The target is an MmcQ/YjbR family DNA-binding protein with the sequence: MTADELREFCLSLLEAGEEFPFGPETSVFKVGGKIFAISRLEAEPLGVSLKIDPVLGEQLRGSYDSVGLAYHLNKKHWVTVTFGGDAEDELVRGLLEDSHDLVRPKRRRGRGQPEAAG

The starting design is a 66-residue helical minibinder: HFSPAERAVLLRAAKVYMASNAGEREPALQTRRKLGLSEGEFAMFLRVKDSDAYDEILDEVAEESQ

Predicted starting complex, target first:
């Protein structure tokens, strides 16, 4: 996957946007005010940090050399995937979709429900 | 919960930390200097960085206009 393909995929997700709160080299992909992916798109090798269920994150880090800790993020809730290794592009697309779904606003009927996201 | 002063420190520290290209093996004193924090402020930042509150801090940094 190229940097342009990664960027386009993240932005294809429902109501996704891109911002640069940490400087122009770091793309932050958001939905509903929540970050679901972070990438330095000009980095070599290309990587992306994404939010994940902690149990699944632990399993993937054990199974894939390309899936590692996100050292500048909450290591329980984030992984960093490096492209061009043993994690296929198809897997990473699915993880990005899952990250987006994890953080996007979810509304039930009834105001003030504490379980709005997650 | 954080006071307004504490929150300001956390937002600035998180922004600089996320902009940093420092490796994970950086000595703590060098990291503290990059962040410009007192010892007490740095200890607070490290507790927050390893907590569930950090994602909320990052989301807030990403929502602020320059």
């Amino acid at each position: 996957m190229t940097a342009d393909e990664l960027r386009e995929f993240c932005l294809s997700l429902l109501e996704a946007g891109e911002e640069f709160p940490f400087g122009p080299e770091t793309s932050v992909f958001k939905v509903g005010g929540k970050i679901f992916a972070i990438s330095r798109l000009e980095a070599e090798p290309l990587g992306v940090s994404l939010k994940i269920d902690p149990v699944l994150g632990e399993q993937l880090r054990g199974s894939y050399d390309s899936v590692g800790l996100a050292y500048h993020l909450n290591k329980k809730h984030w992984v960093t995937v490096t492209f061009g290794g043993d994690a296929e592009d198809e897997l990473v697309r699915g993880l990005l979709e899952d990250s987006h779904d994890l953080v996007r606003p979810k509304r039930r009927r009834g105001r003030g429900q504490p379980e709005a996201a997650g | 919960h954080f006071s307004p002063a504490e929150r300001a420190v956390l937002l600035r520290a998180a922004k600089v930390y996320m902009a940093s290209n420092a490796g994970e093996r950086e000595p703590a004193l060098q990291t503290r200097r990059k962040l410009g924090l007192s010892e007490g402020e740095f200890a607070m930042f490290l507790r927050v960085k390893d907590s569930d509150a950090y994602d909320e801090i990052l989301d807030e940094v990403a929502e602020e206009s320059q």

The site includes the target loop bearing Pro21 and Phe22, the stretch from Lys30 to Arg40, and the loop from Tyr71 to His77, along with strand residues Lys51 and Trp78. The binder meets it mainly through helices 1 and 4. All structures and binding effects described here are computed, not measured. Each variant is compared with the parent, the best design up to that point.

## Variant 1: Asp52→Lys

Binder Asp52, in the loop before helix 4, hydrogen-bonds to target His77. The Asp52→Lys variant is predicted to leave the binder about as able to bind the target, and the parent stays. Lysine gives up that bond and only grazes target Asn74, suggesting that the bond contributes little.

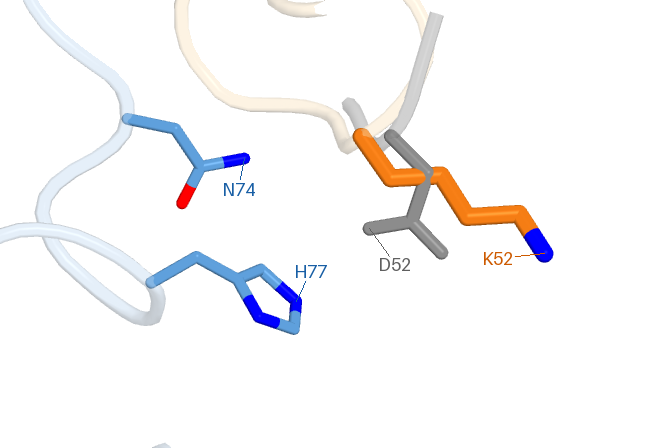
Asp52→Lys, with the old side chain in gray, the new one in orange, and target Asn74 and His77 in blue. Here and below, any dashes link polar atoms that lie close in one sampled model; the text follows the consensus of the predictions, so the two can differ.

## Variant 2: Ala19→Gly

In binder helix 1, Ala19 rests on target Phe22, and its backbone hydrogen-bonds to target Arg40. Ala19→Gly is computed to be strongly unfavorable and is dropped. No reliable bound structure emerges. Glycine removes the methyl group and makes the backbone more flexible, so the cost may lie in packing, helix stability or both.

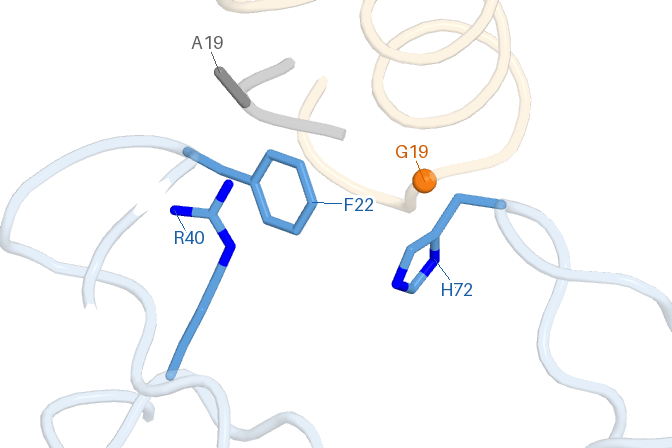
Ala19→Gly, overlaid on the parent's pose, with target Phe22, Arg40 and His72.

## Variant 3: Glu24→Asp

Glu24, in binder helix 2, lies against target Tyr71. The predicted outcome of Glu24→Asp is no real change in binding, so glutamate stays. The shorter acid still meets Tyr71 and forms a salt bridge with target Lys75. Elsewhere, binder Gln66 engages target Glu19 while binder Ala19 slips off target Phe22, and these shifts may offset one another.

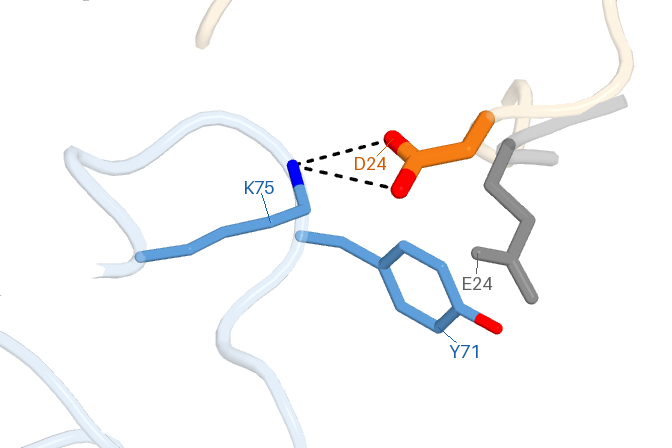
Glu24→Asp with target Tyr71 and Lys75.

## Variant 4: Glu63→Arg

Glu63, in binder helix 4, only brushes target Lys30 and Gly33. The Glu63→Arg variant is expected to bind better and becomes the parent. Arginine lies against Gly33 and hydrogen-bonds to its backbone, which is accessible because glycine has no side chain. This appears to outweigh two losses: binder Asp59's salt bridge to target Lys34 and binder Ala62's packing against target Lys30.

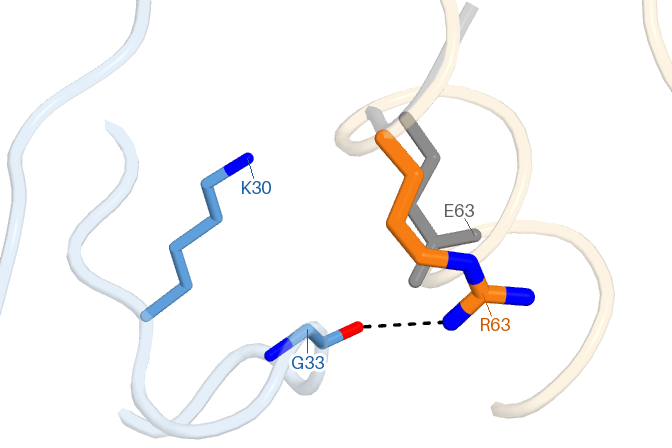
Glu63→Arg with target Lys30 and Gly33.

## Variant 5: Tyr17→Ser

In the parent, Tyr17 of helix 1 sits against target His72 and hydrogen-bonds to it. Tyr17→Ser is modelled as highly unfavorable and is not kept. The variant cannot be placed on the target with confidence. Serine retains a hydroxyl but probably lacks the reach and broad ring surface needed to cover the histidine.

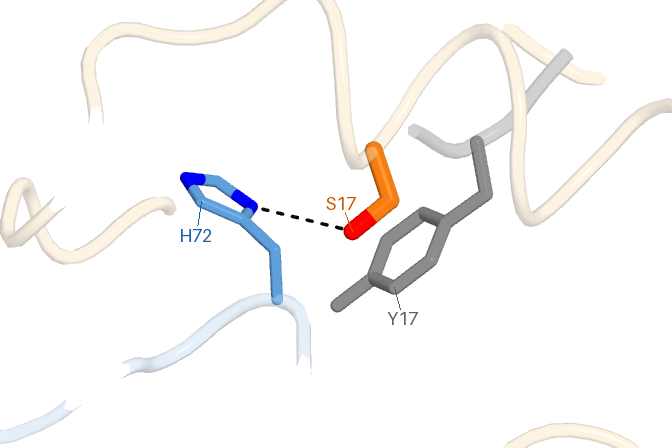
Tyr17→Ser with target His72.

## Variant 6: Lys49→Arg

Lys49, in binder helix 3, has only marginal contact with target Asn74. The computed outcome of Lys49→Arg is essentially unchanged binding, and the parent stands. Arginine is just as peripheral, consistent with an exchange of positive side chains at the edge of the site.

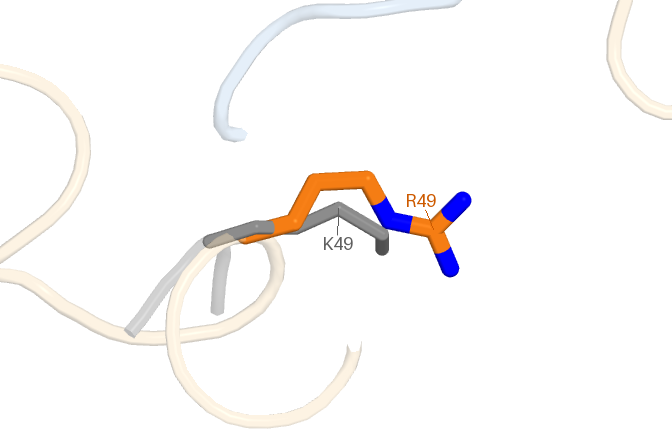
Lys49→Arg, with no target residue near enough to be drawn.

## Variant 7: Val61→Asp

Val61, in binder helix 4, makes nonpolar contact with target Phe22. The Val61→Asp variant is predicted to be far less able to bind and is set aside. It yields no dependable complex. A carboxylate would have to shed water beside a phenyl ring that offers little in return, which likely explains the loss.

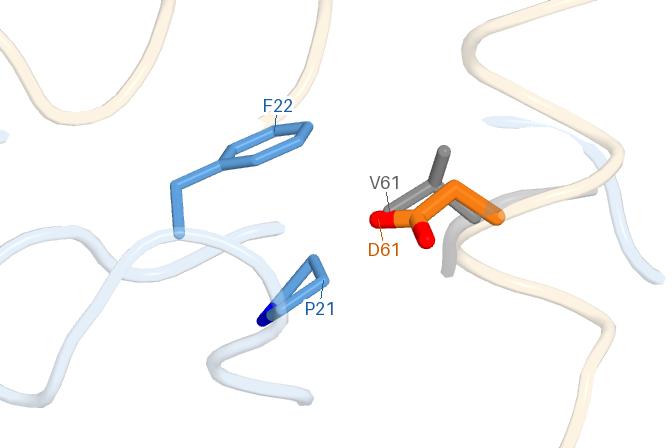
Val61→Asp with target Pro21 and Phe22.

## Variant 8: Asp55→Ala

Asp55, in binder helix 4, forms a salt bridge with target Lys51 and a hydrogen bond with target Trp78. Asp55→Ala is strongly unfavorable for predicted binding, so aspartate stays. The variant's bound position is uncertain. A methyl group can make neither interaction, suggesting that this polar pairing anchors the helix.

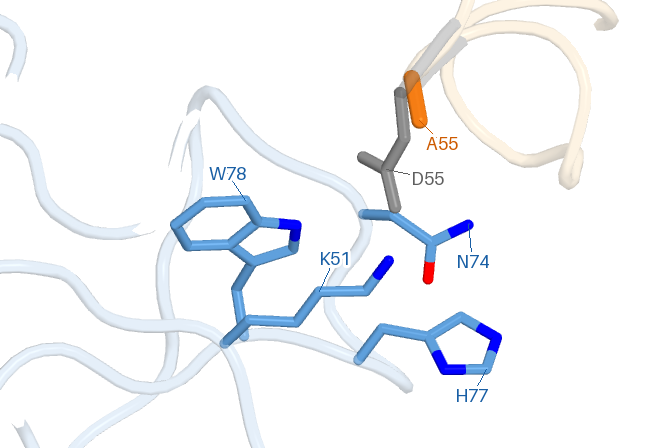
Asp55→Ala with target Lys51, Asn74, His77 and Trp78.

## Variant 9: Asp59→Ser

One turn along the same helix, binder Asp59 leans on target Lys34 and hydrogen-bonds to the backbone of target Ile35. The modelled outcome of Asp59→Ser is a loss of binding, and the change is dropped. Serine only skims target Gly33, Lys34 and Ile35, and is probably too short to maintain the backbone bond.

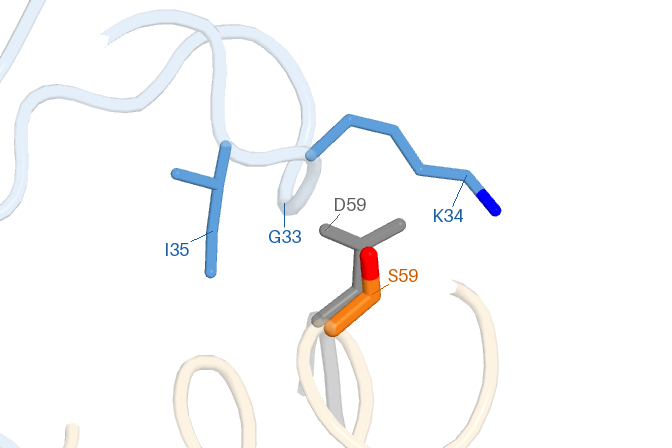
Asp59→Ser with target Gly33, Lys34 and Ile35.

## Variant 10: Gln66→Met

The binder's C-terminal residue, Gln66, rests against target Glu19. The Gln66→Met variant is expected to bind about as well as the parent and does not replace it. Methionine lies against target Lys30 instead, and binder Pro27 meets target His72. The chain end seems able to trade one contact for another at little cost.

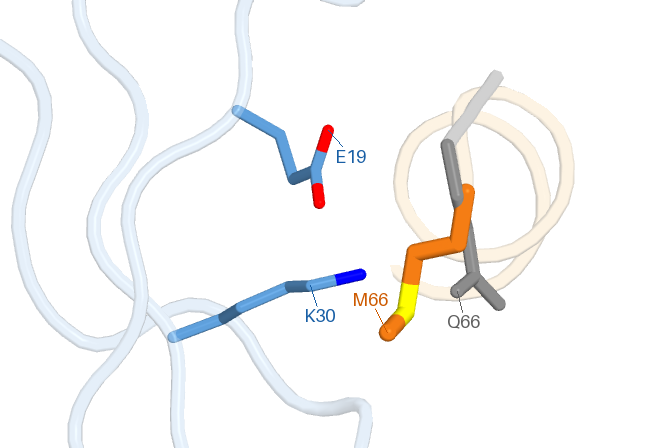
Gln66→Met with target Glu19 and Lys30.

## Variant 11: Asp55→Asn

Asp55→Asn puts an amide in place of the binder carboxylate that pairs with target Lys51 and Trp78. The change is computed to be very unfavorable and is rejected. No trustworthy binding arrangement is found. Asparagine has nearly the same size and can still hydrogen-bond, so the negative charge is probably the feature that matters.

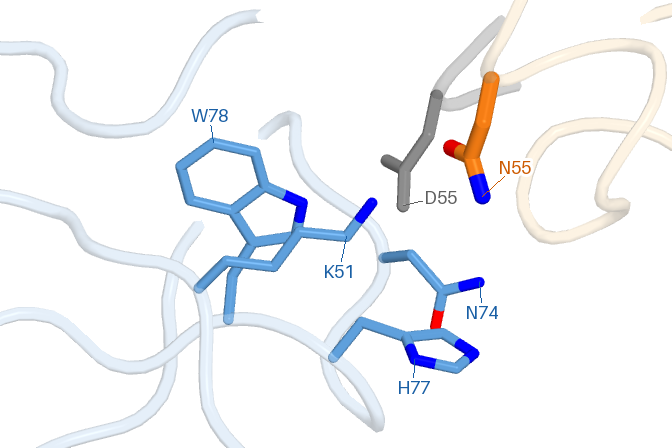
Asp55→Asn, overlaid on the parent's pose, with target Lys51, Asn74, His77 and Trp78.

## Variant 12: Ser65→Met

Ser65, at the end of binder helix 4, contacts target Pro21. The predicted outcome of Ser65→Met is no appreciable change in binding, and serine stays. Methionine keeps that contact, while binder Ser20 gains hydrogen bonds to target His72 and binder Pro27 settles against the same histidine. The contacts do not explain why these additions bring no benefit.

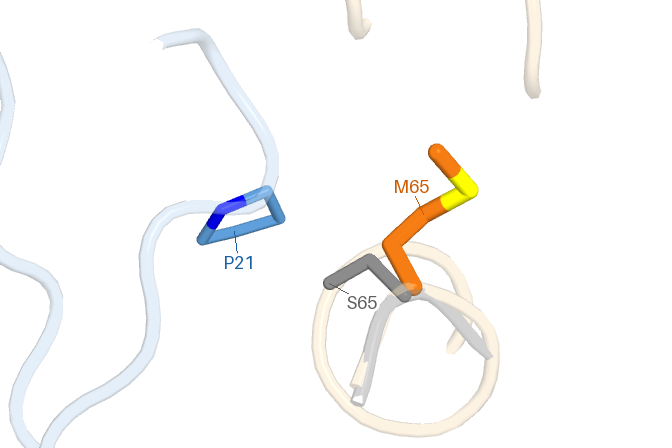
Ser65→Met with target Pro21.

## Variant 13: Asn21→Pro

Binder Asn21, in the loop between helices 1 and 2, scarcely reaches target Arg40. The Asn21→Pro variant is predicted to be better able to bind and becomes the parent, with Arg63 retained. Proline makes equally faint contact with Arg40, although binder Pro27 now rests on target His72. That contact also appears in variants with no gain, so a likelier explanation is that proline stiffens the loop in a shape suited to binding.

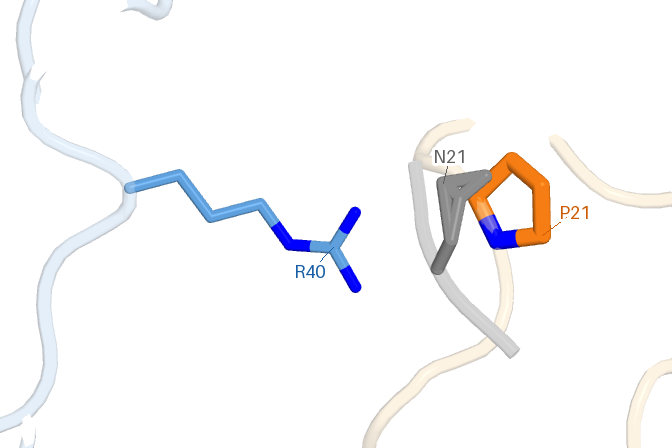
Binder Asn21→Pro with target Arg40.

## Variant 14: Leu58→His

Leu58, in binder helix 4, presses against target Phe22. Leu58→His is modelled as strongly unfavorable and is discarded. The complex cannot be predicted reliably. A flat, polar ring is probably a poor fit for a largely nonpolar space that accommodates leucine's branched side chain.

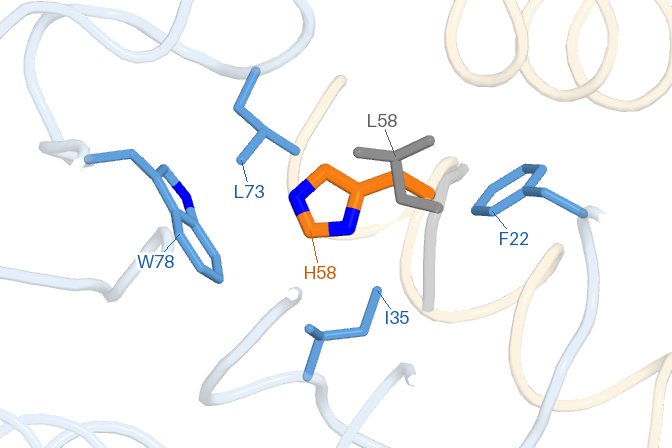
Leu58→His with target Phe22, Ile35, Leu73 and Trp78.

## Variant 15: Pro27→Ala

Pro27, in binder helix 2, lies against target His72 in the current parent. The computed outcome of Pro27→Ala is a gain in binding, and it is carried forward with binder Pro21 and Arg63. Alanine itself hardly meets His72, but the backbone of binder Ala22 now hydrogen-bonds to that residue. Binder Glu24 also bonds to the His72 backbone and rests on target Tyr71. Removing proline may relax helix 2 and let its neighbors settle onto the target loop.

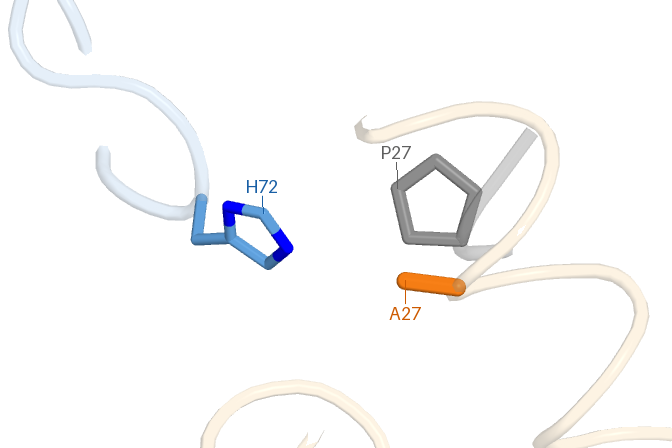
Pro27→Ala with target His72.

## Variant 16: Tyr17→Glu

Tyr17→Glu replaces the binder ring that covers target His72 with a flexible acid. The variant is expected to be much less able to bind, and the parent stands. Glutamate only grazes His72. Binder Asp52 and Asp55 gain contacts with target His77, while Asp55 loses its packing against target Trp78. As with serine, loss of the aromatic surface is the likely cause.

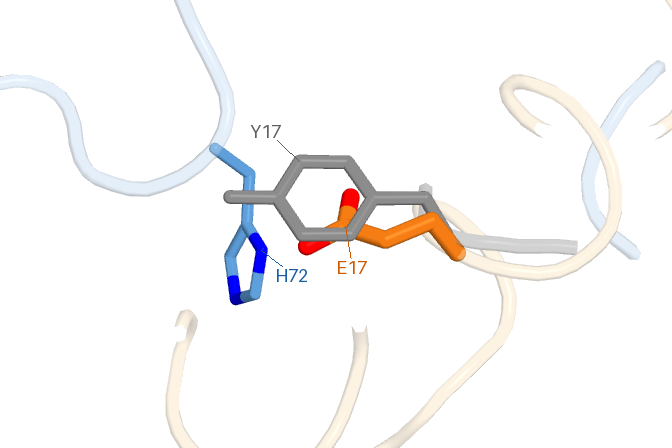
Tyr17→Glu with target His72.

## Variant 17: Asp55→His

In this parent, Asp55 pairs with target Lys51 and both touches and hydrogen-bonds to target Trp78. Asp55→His is predicted to be highly unfavorable and is not adopted. Histidine keeps the hydrogen bond and fits against target Lys51, Asn74, His77 and Trp78, and the backbone of binder Ser20 bonds to target His72. The salt bridge is gone, however. Alanine, asparagine and histidine all lack the negative charge, and extra packing apparently cannot replace it.

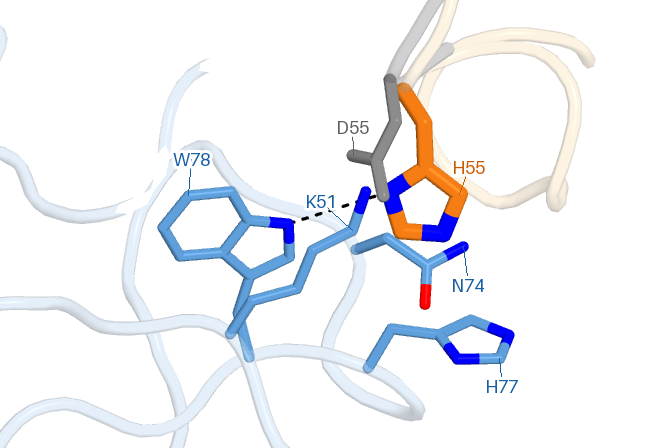
Asp55→His with target Lys51, Asn74, His77 and Trp78.

## Variant 18: Tyr54→Gln

Tyr54, early in binder helix 4, has only light contact with target His72, Leu73 and Asn74 in the parent. The modelled outcome of Tyr54→Gln is a large loss of binding, so tyrosine stays. Glutamine hydrogen-bonds to the backbones of His72 and Asn74 and lies against Leu73. Binder Ala22 gains a backbone bond to target Tyr71, while binder Asp55 loses its packing against target Trp78. These contacts do not readily explain the loss; the ring may support the binder's own fold.

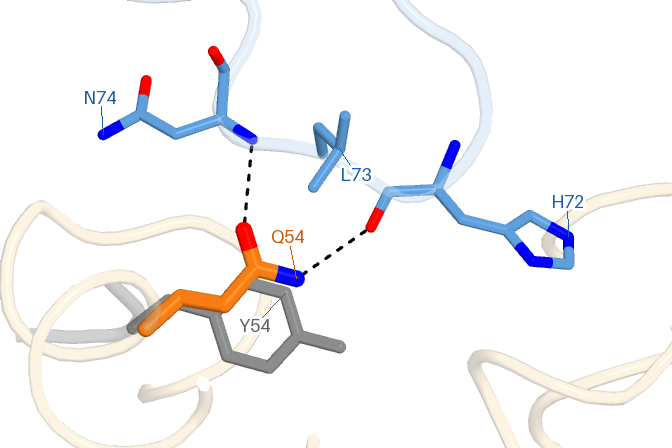
Tyr54→Gln with target His72, Leu73 and Asn74.

## Variant 19: Leu58→Phe

Leu58→Phe enlarges a nonpolar binder side chain that abuts target Phe22. The variant is predicted to be far less able to bind and is not kept. Phenylalanine reaches target Phe22, Ile35, Ile38, Leu73 and Trp78, but the nearby polar network rearranges. Binder Asp55 loses its salt bridge to target Lys51 and engages target Asn74 and His77, which lose their hydrogen bonds to binder Ser51 and Asp52, respectively. Together with the histidine result, this suggests that a rigid ring here disturbs the seating of helix 4.

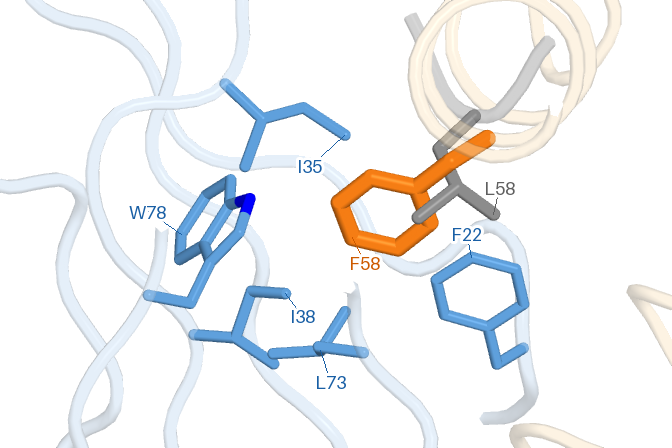
Leu58→Phe with target Phe22, Ile35, Ile38, Leu73 and Trp78.

## Final design and target preferences

The best design combines Asn21→Pro/Pro27→Ala/Glu63→Arg. It is predicted to bind far better than the starting design, with a confidently modelled interface.

Its sequence is: HFSPAERAVLLRAAKVYMASPAGEREAALQTRRKLGLSEGEFAMFLRVKDSDAYDEILDEVARESQ

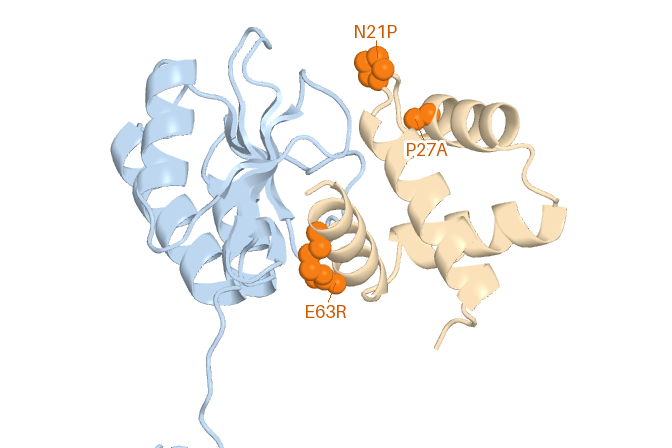
The final complex, with the target in pale blue, the binder in pale orange, and side chains that differ from the start as orange spheres.

The predictions favor a negative charge at binder position 55, facing target Lys51 and Trp78. Around target Phe22 they favor aliphatic side chains, supplied by binder Ala19, Leu58 and Val61; binder Met18 shares this patch but is untested. Tyrosine is preferred at binder position 17, against target His72, and at position 54, for less clear reasons. The target backbone at Ile35 and Gly33 suits side chains long enough to hydrogen-bond to it, here binder Asp59 and Arg63. Binder Pro21 and Ala27 appear to help indirectly, by shaping the segment that meets target Tyr71 and His72.

Binder positions 24, 49, 52, 65 and 66 tolerate the changes tried without predicted gain. The changes to avoid in the binder are removal of the charge at 55 or the tyrosine rings at 17 and 54, glycine at 19, a shorter side chain at 59, an acid at 61 and a ring at 58. Added contacts alone do not ensure better predicted binding, particularly when they come at the expense of the salt bridge to target Lys51.